A phenylalanine on a helix, with a lysine about one turn away, lay at the centre of the site in this study. The target was a ribosomal protein eL8/eL30/eS12/Gadd45 domain-containing protein from Bacillota, and the binder was an antibody Fv. All structures and binding effects described here are model predictions, and experiments might show something different.

Target sequence: MTHCARSLQPIMNSKLNSAIGFAMKAGKLVSGDFSVEKTVRARKAKLALIDSEASDNTKDKYRSMCENAGIALIEVEELGRWIGKPGRMIAAATDEQFTTMIKRASAQE

Starting Fv: VH: QITLKESGPTLVKPTQTLTLTCTFSGFSLSTDDVPISWIRQPPGKALEWLASIMWIDAKMYNPSLKSRLTVTKDTSKNQVVLTMTNMDPVDTATYYCARLENFILSYWGQGTLVTVSS VL: DIQMTQSPSSLSTSVGDRVTITCRASQDIGRFLAWYQQKPGKAPKLLIYDASTLQSGVASRFSGSGSGTDFTFTISSLQPEDVATYFCQQDDSFPYTFGQGTKLEIK

This is the structural model for those sequences.
Amino acid sequence: MTHCARSLQPIMNSKLNSAIGFAMKAGKLVSGDFSVEKTVRARKAKLALIDSEASDNTKDKYRSMCENAGIALIEVEELGRWIGKPGRMIAAATDEQFTTMIKRASAQE
Amino acid sequence: QITLKESGPTLVKPTQTLTLTCTFSGFSLSTDDVPISWIRQPPGKALEWLASIMWIDAKMYNPSLKSRLTVTKDTSKNQVVLTMTNMDPVDTATYYCARLENFILSYWGQGTLVTVSS
Amino acid sequence: DIQMTQSPSSLSTSVGDRVTITCRASQDIGRFLAWYQQKPGKAPKLLIYDASTLQSGVASRFSGSGSGTDFTFTISSLQPEDVATYFCQQDDSFPYTFGQGTKLEIK
């Protein structure tokens, strides 16, 4: 049974998931392997987010890429759900305000 | 019980700055992870989203009005404040604050009519 | 900005009739669409979110469907208390945008 609808129950939202959703609604995230790799290599990414269920190869790729770029990589459960793009395994924040918001929310989890 | 209430002047003159306060109860900006939004509705016209602010002070503004809008919060008073500069008669509208639940506008204040005229 | 075009702008029909209102988005918004009811002098009331999910406490005669760019709101059997203006709204991205509304009246 496919579950793609959002819940209005506040107890189901974490601060991290809400922060990611806000950044996506604000147009401050890019997502998908091509877009994120391009953004990181252009030095426009401030932070990367990777789905905890991404393959080991994908995780290794982005760990190395983010280390070389000097940016953080945060693992997120069900990333595609919280950005409204099911199946997306990688995203990047391009804005300092939203990067700070996401990092703060991550540290409180 | 979650409630929101808008307060501020009901009449402003052109070029003046409008300051509206949203006071809410039944939740807290410091402990609940919910954005507060401002929306307006000119008489007989469509609703227009103005701004949203989150618990870490992240904000978004309607691009068409961004230069005129400021939204701030005061967590100790459980309040969010909207400031809109250089008011004009076309800004006459009912102004609402609302709480987003999972980014859905679920709880609305009653609204306050602001008339801009000389 | 995502423009929401709502049709019709007004509708007059009889108690018990089926009412259909449509909403079209200027770009693909997936299922990030809500419907509101607004009575004179009152704030909008959320009826439907995620295109088709009924808000808690809302009568089952209200329903919604659609995805992508074309959405439909239906009242299966119009009741006297349903006289109001109805709005669609996209919550795919900021700025949130609203349809211009459909004023529903009884003949």

Numbering is sequential along each chain, not by an antibody scheme. At the start, target F22 was surrounded by heavy-chain P35, S52, M54, A58, M60 and F103 and light-chain F94. Target K25 made hydrogen bonds with the backbone of light-chain D91 and F94. Each trial edited the best design so far, called the baseline.

Trial 1 made heavy-chain M60W in CDR-H2, where the methionine rested against target F22, A26 and F98. Predicted affinity was lower. The variant could not be placed reliably on the target, possibly because a rigid indole does not fit where a flexible methionine did.

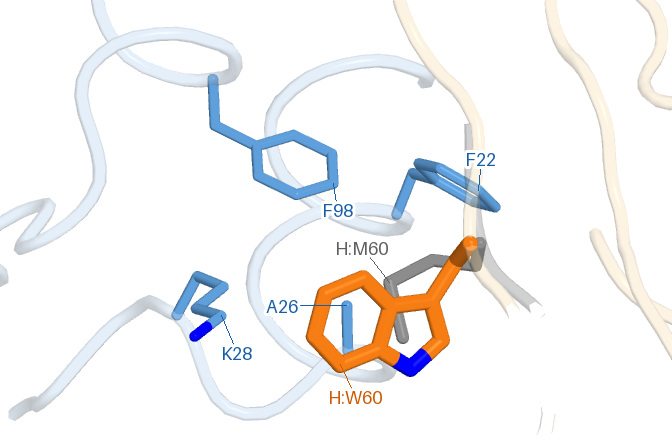
Heavy-chain M60W near target F22, A26 and F98, with the old side chain gray, the new one orange and target residues blue. Here and below, any dashes link polar atoms that lie close in one sampled model; the text goes by what most predictions agree on, which may be fewer bonds.

In trial 2, heavy-chain I56L altered a CDR-H2 residue that touched target M101 and R104. The result was a large predicted loss. No dependable pose emerged to explain it, but since the two side chains are isomers, moving the branch away from the backbone may have been the problem.

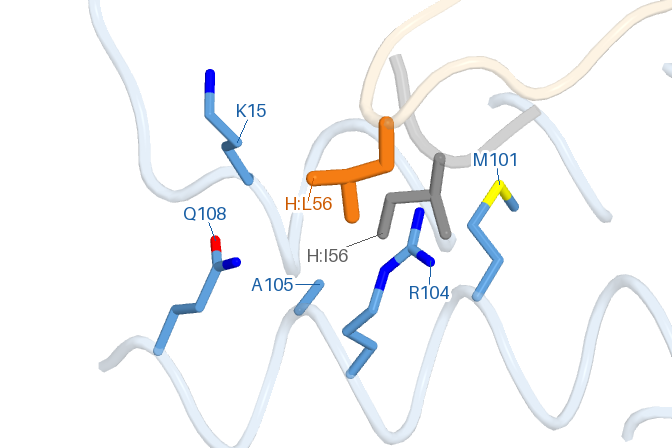
Heavy-chain I56L with target M101, R104 and A105.

Trial 3 tested light-chain S93R in CDR-L3, where the serine only grazed target K25. The variant was predicted to bind more tightly and became the baseline. Arginine also made only marginal contact with that lysine, and heavy-chain N102 lost its hydrogen bond to the backbone of target S7, so the contacts do not explain the gain.

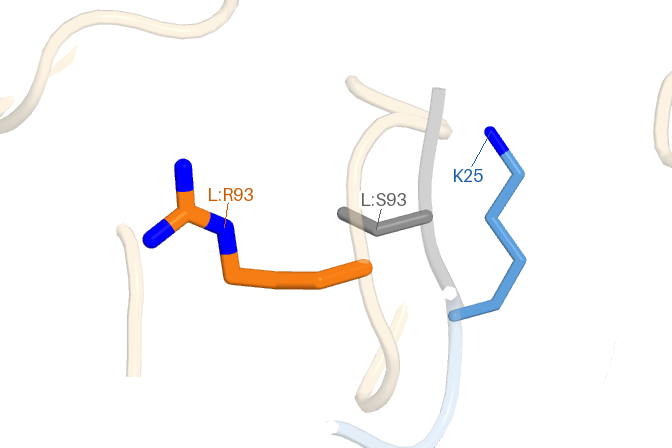
Light-chain S93R beside target K25.

That arginine, at the fringe of target K25, was replaced in trial 4 by light-chain R93W. This design was expected to be a much weaker binder. Its pose was uncertain, and a bulky aromatic ring may be hard to accommodate at this edge of the site.

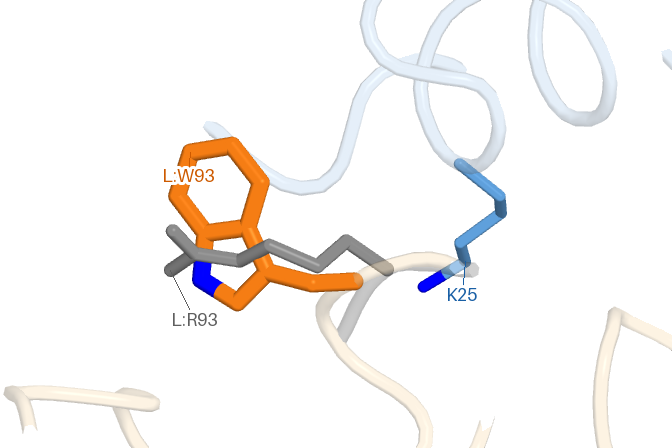
Light-chain R93W laid onto the earlier design's pose, beside target K25.

Trial 5 made heavy-chain I56V, shortening an isoleucine that now lay against target M101, R104 and A105. Predicted affinity was about the same, and isoleucine stayed. Valine made no persistent target contact, suggesting that the isoleucine's packing contributed little. Unlike leucine, valine keeps the branch next to the backbone, which may be why it was tolerated.

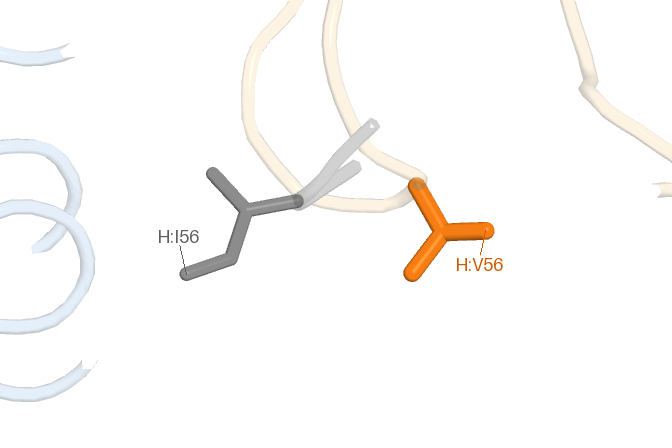
Heavy-chain I56V, with the old binder laid onto the new pose and no target residue near enough to draw.

In trial 6, light-chain F32D replaced a CDR-L1 ring that leaned on target G84. It brought a predicted gain and was carried forward. The aspartate sat just within reach of target K25, so attraction between opposite charges is a plausible cause, although direct contact was slight in this model.

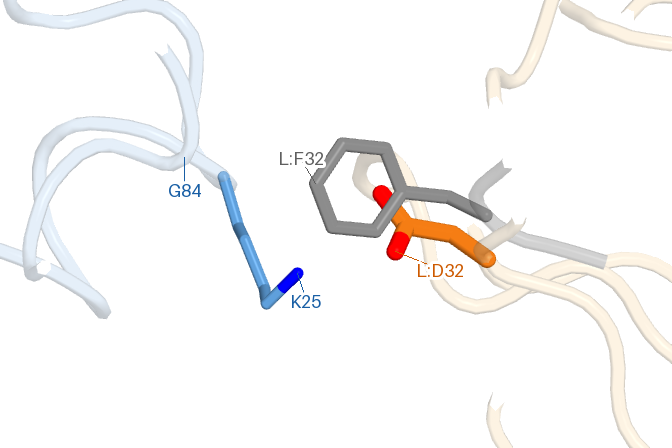
Light-chain F32D with target K25 and G84.

Trial 7 tried heavy-chain W55Y in CDR-H2, where the tryptophan spanned target K15, A19, M101 and A105. Predicted binding hardly changed, and the baseline was retained. Of those contacts, tyrosine kept only K15, which suggests that the indole's wider reach was not essential at this stage.

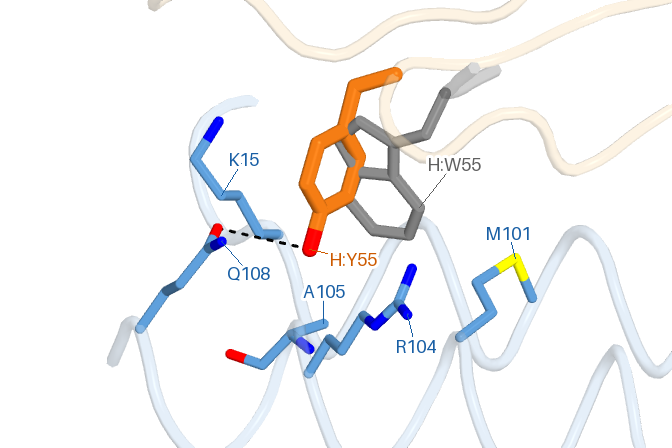
Heavy-chain W55Y near target K15, M101 and A105, with the old binder laid onto the new pose.

Trial 8 made heavy-chain I56E, in a baseline where the isoleucine no longer held a consistent target contact. The variant was predicted to bind much more tightly and became the baseline. Glutamate lay against target M101 and R104 and formed a salt bridge with the arginine, a pairing that none of the aliphatic residues could offer and the likely source of the gain. The pose also shifted, which may have contributed. Heavy-chain W55 gained contact with target S18 and F22, heavy-chain M54 exchanged target S18 for F98, and heavy-chain S52 left target F22.

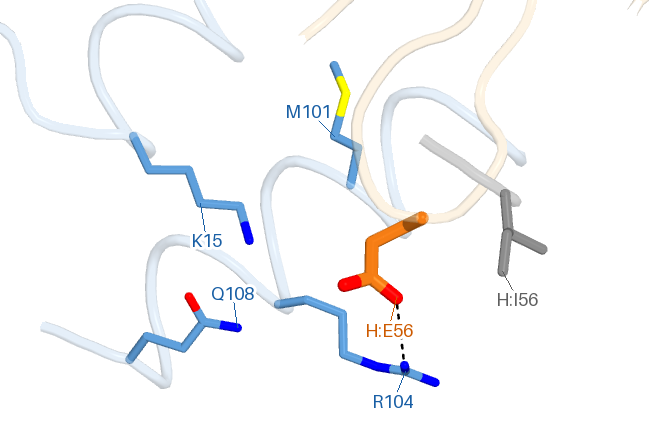
Heavy-chain I56E with target M101 and R104.

In trial 9, heavy-chain F103Y added a hydroxyl to the CDR-H3 ring that covered target S18, G21, F22 and K25. There was no clear predicted gain or loss, so phenylalanine stayed. Tyrosine kept those contacts, reached target C4 and R6, and hydrogen-bonded to the backbone of target N17 and S18. The new bonds may only have repaid the cost of taking the hydroxyl out of water.

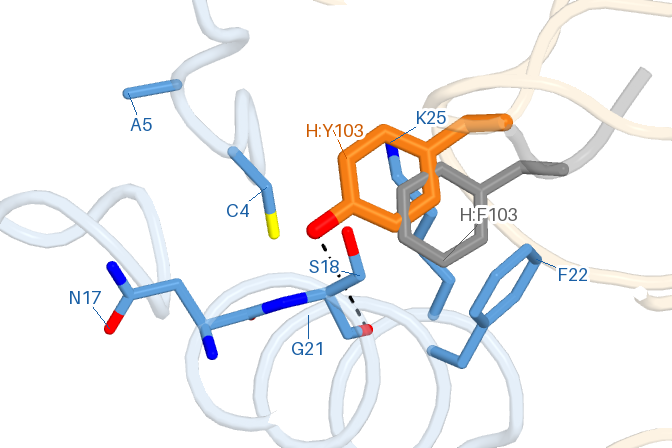
Heavy-chain F103Y among target C4, N17, S18, G21, F22 and K25.

Trial 10 tested light-chain R31K at a CDR-L1 position with no lasting target contact. Predicted affinity held level, and the edit was not kept. Lysine did not engage the target either, as might be expected of a charge-preserving swap at the periphery.

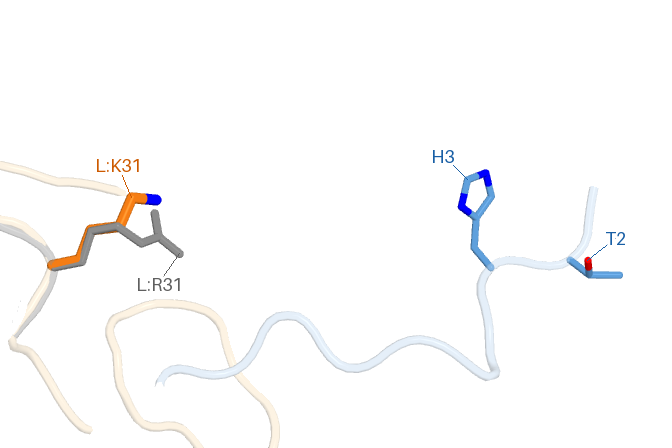
Light-chain R31K with target T2 and H3.

Trial 11 made heavy-chain P35D, changing a CDR-H1 proline that sat against target F22. The design was predicted to bind more weakly. Aspartate still touched the ring, but heavy-chain W55 lost target S18 and F22. Placing a charge against this hydrophobic centre probably cost more than was recovered by a new salt bridge between heavy-chain D33 and target K15.

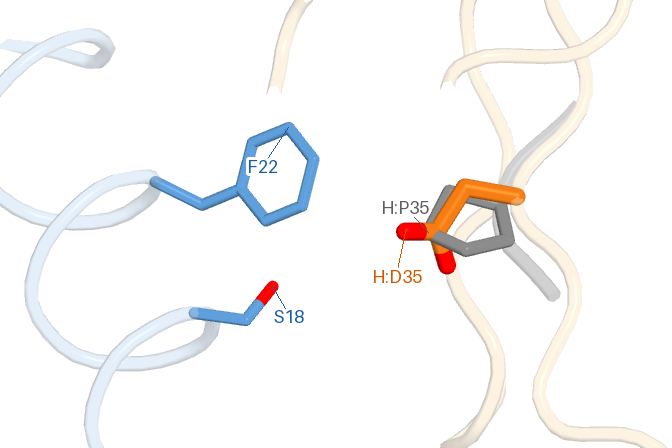
Heavy-chain P35D beside target S18 and F22.

In trial 12, light-chain Y96W enlarged a CDR-L3 residue that skimmed target F22 and K25. It was expected to be about as strong a binder as the baseline, which stood. Tryptophan settled against target F22 while light-chain R93 lost its packing with target K25, perhaps an even trade.

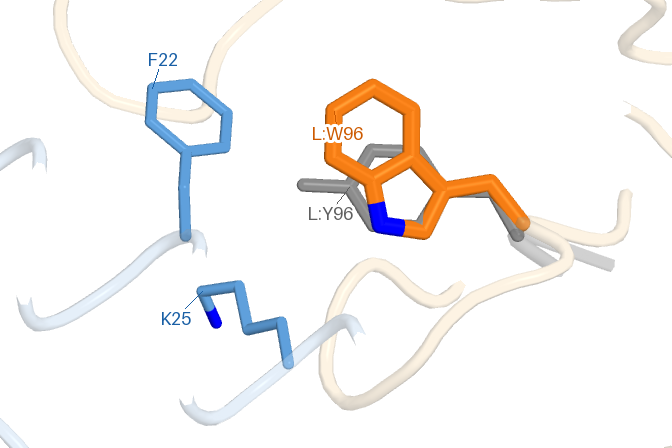
Light-chain Y96W with target F22 and K25.

Trial 13 tried light-chain R93Q, the arginine by then lying against target K25. Predicted affinity was essentially unchanged, and arginine was retained. Glutamine only brushed the lysine. Positive charge therefore seemed unnecessary here, and a long, flexible polar side chain may be what set these two apart from serine and tryptophan.

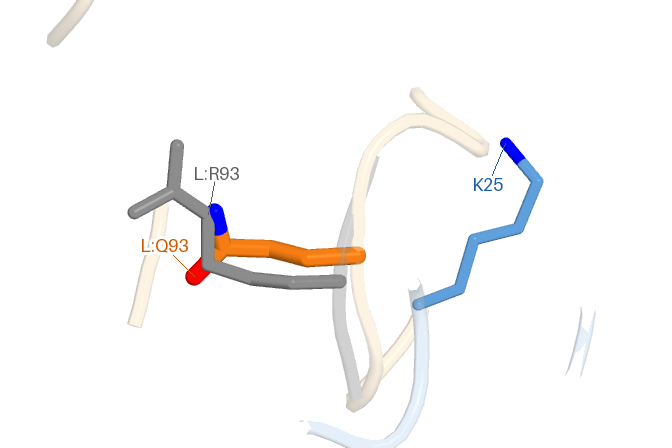
Light-chain R93Q beside target K25.

Trial 14 made heavy-chain N102Q in CDR-H3, where the asparagine touched and hydrogen-bonded to target N13. The variant was predicted to bind about as tightly and was not adopted. Glutamine made only glancing contacts with target P10 through N13, implying that the hydrogen bond was worth little.

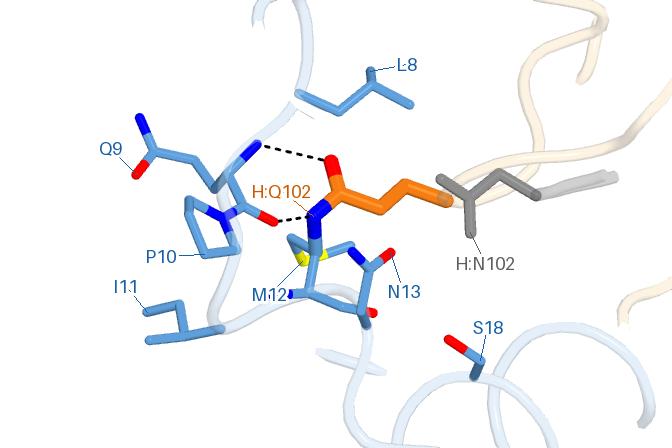
Heavy-chain N102Q near target P10, I11, M12 and N13.

In trial 15, light-chain D92Q neutralized and lengthened a CDR-L3 residue in faint contact with target K25. Predicted affinity stayed similar, leaving the baseline in place. Glutamine was just as marginal a neighbour, so the acid had probably not been an important partner for the lysine. Elsewhere, a backbone hydrogen bond to target Q97 passed from heavy-chain K59 to D57.

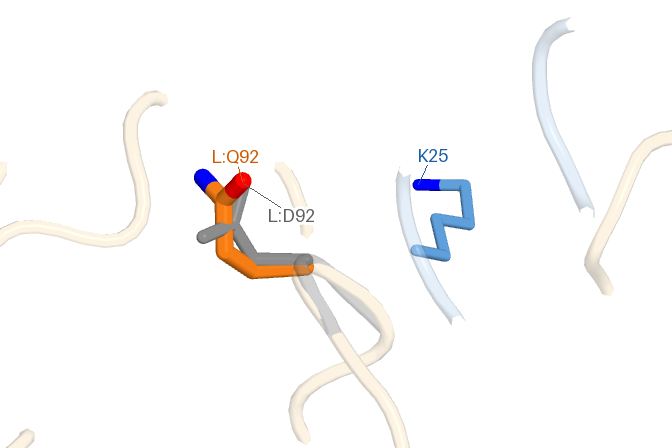
Light-chain D92Q beside target K25.

Trial 16 tested light-chain D92N, neutralizing the same aspartate at the edge of target K25 while keeping its size. The predicted effect was negligible, and aspartate stayed. Asparagine scarcely met the lysine, and several heavy-chain contacts rearranged, again suggesting that this charge mattered little.

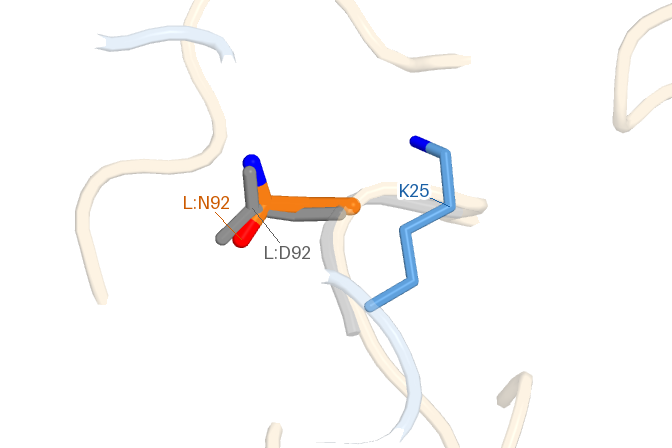
Light-chain D92N beside target K25.

The best design was the one from trial 8, carrying heavy-chain I56E and light-chain F32D/S93R. Its predicted affinity was much higher than that of the start.

Final Fv: VH: QITLKESGPTLVKPTQTLTLTCTFSGFSLSTDDVPISWIRQPPGKALEWLASIMWEDAKMYNPSLKSRLTVTKDTSKNQVVLTMTNMDPVDTATYYCARLENFILSYWGQGTLVTVSS VL: DIQMTQSPSSLSTSVGDRVTITCRASQDIGRDLAWYQQKPGKAPKLLIYDASTLQSGVASRFSGSGSGTDFTFTISSLQPEDVATYFCQQDDRFPYTFGQGTKLEIK

In its confidently modelled interface, heavy-chain E56 formed a salt bridge with target R104 and light-chain D32 formed another with target K25, while light-chain R93 lay alongside that lysine.

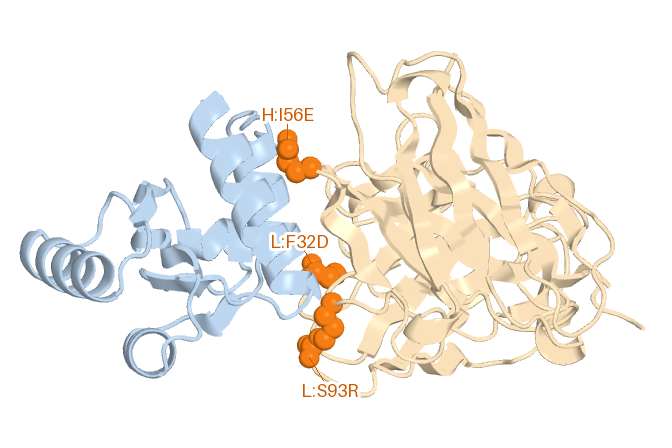
The whole final complex, with the target pale blue, the binder pale orange, and heavy-chain I56E and light-chain F32D/S93R as orange spheres.

Overall, the predictions favored a hydrophobic enclosure for target F22, flanked by acidic partners for target K25 and R104. Heavy-chain P35, M54, W55, L100 and F103 and light-chain F94 supplied the enclosure, and the flexible heavy-chain M60 covered target A26 and F98. Glutamate at heavy-chain 56 gave the largest predicted gain. Around target K25, the models favored aspartate at light-chain 32 and a long polar side chain at light-chain 93, with the backbone hydrogen bonds of light-chain D91 and F94 preserved. They disfavored tryptophan at heavy-chain 60 or light-chain 93, leucine at heavy-chain 56, and aspartate at heavy-chain 35, directly against the target's central ring.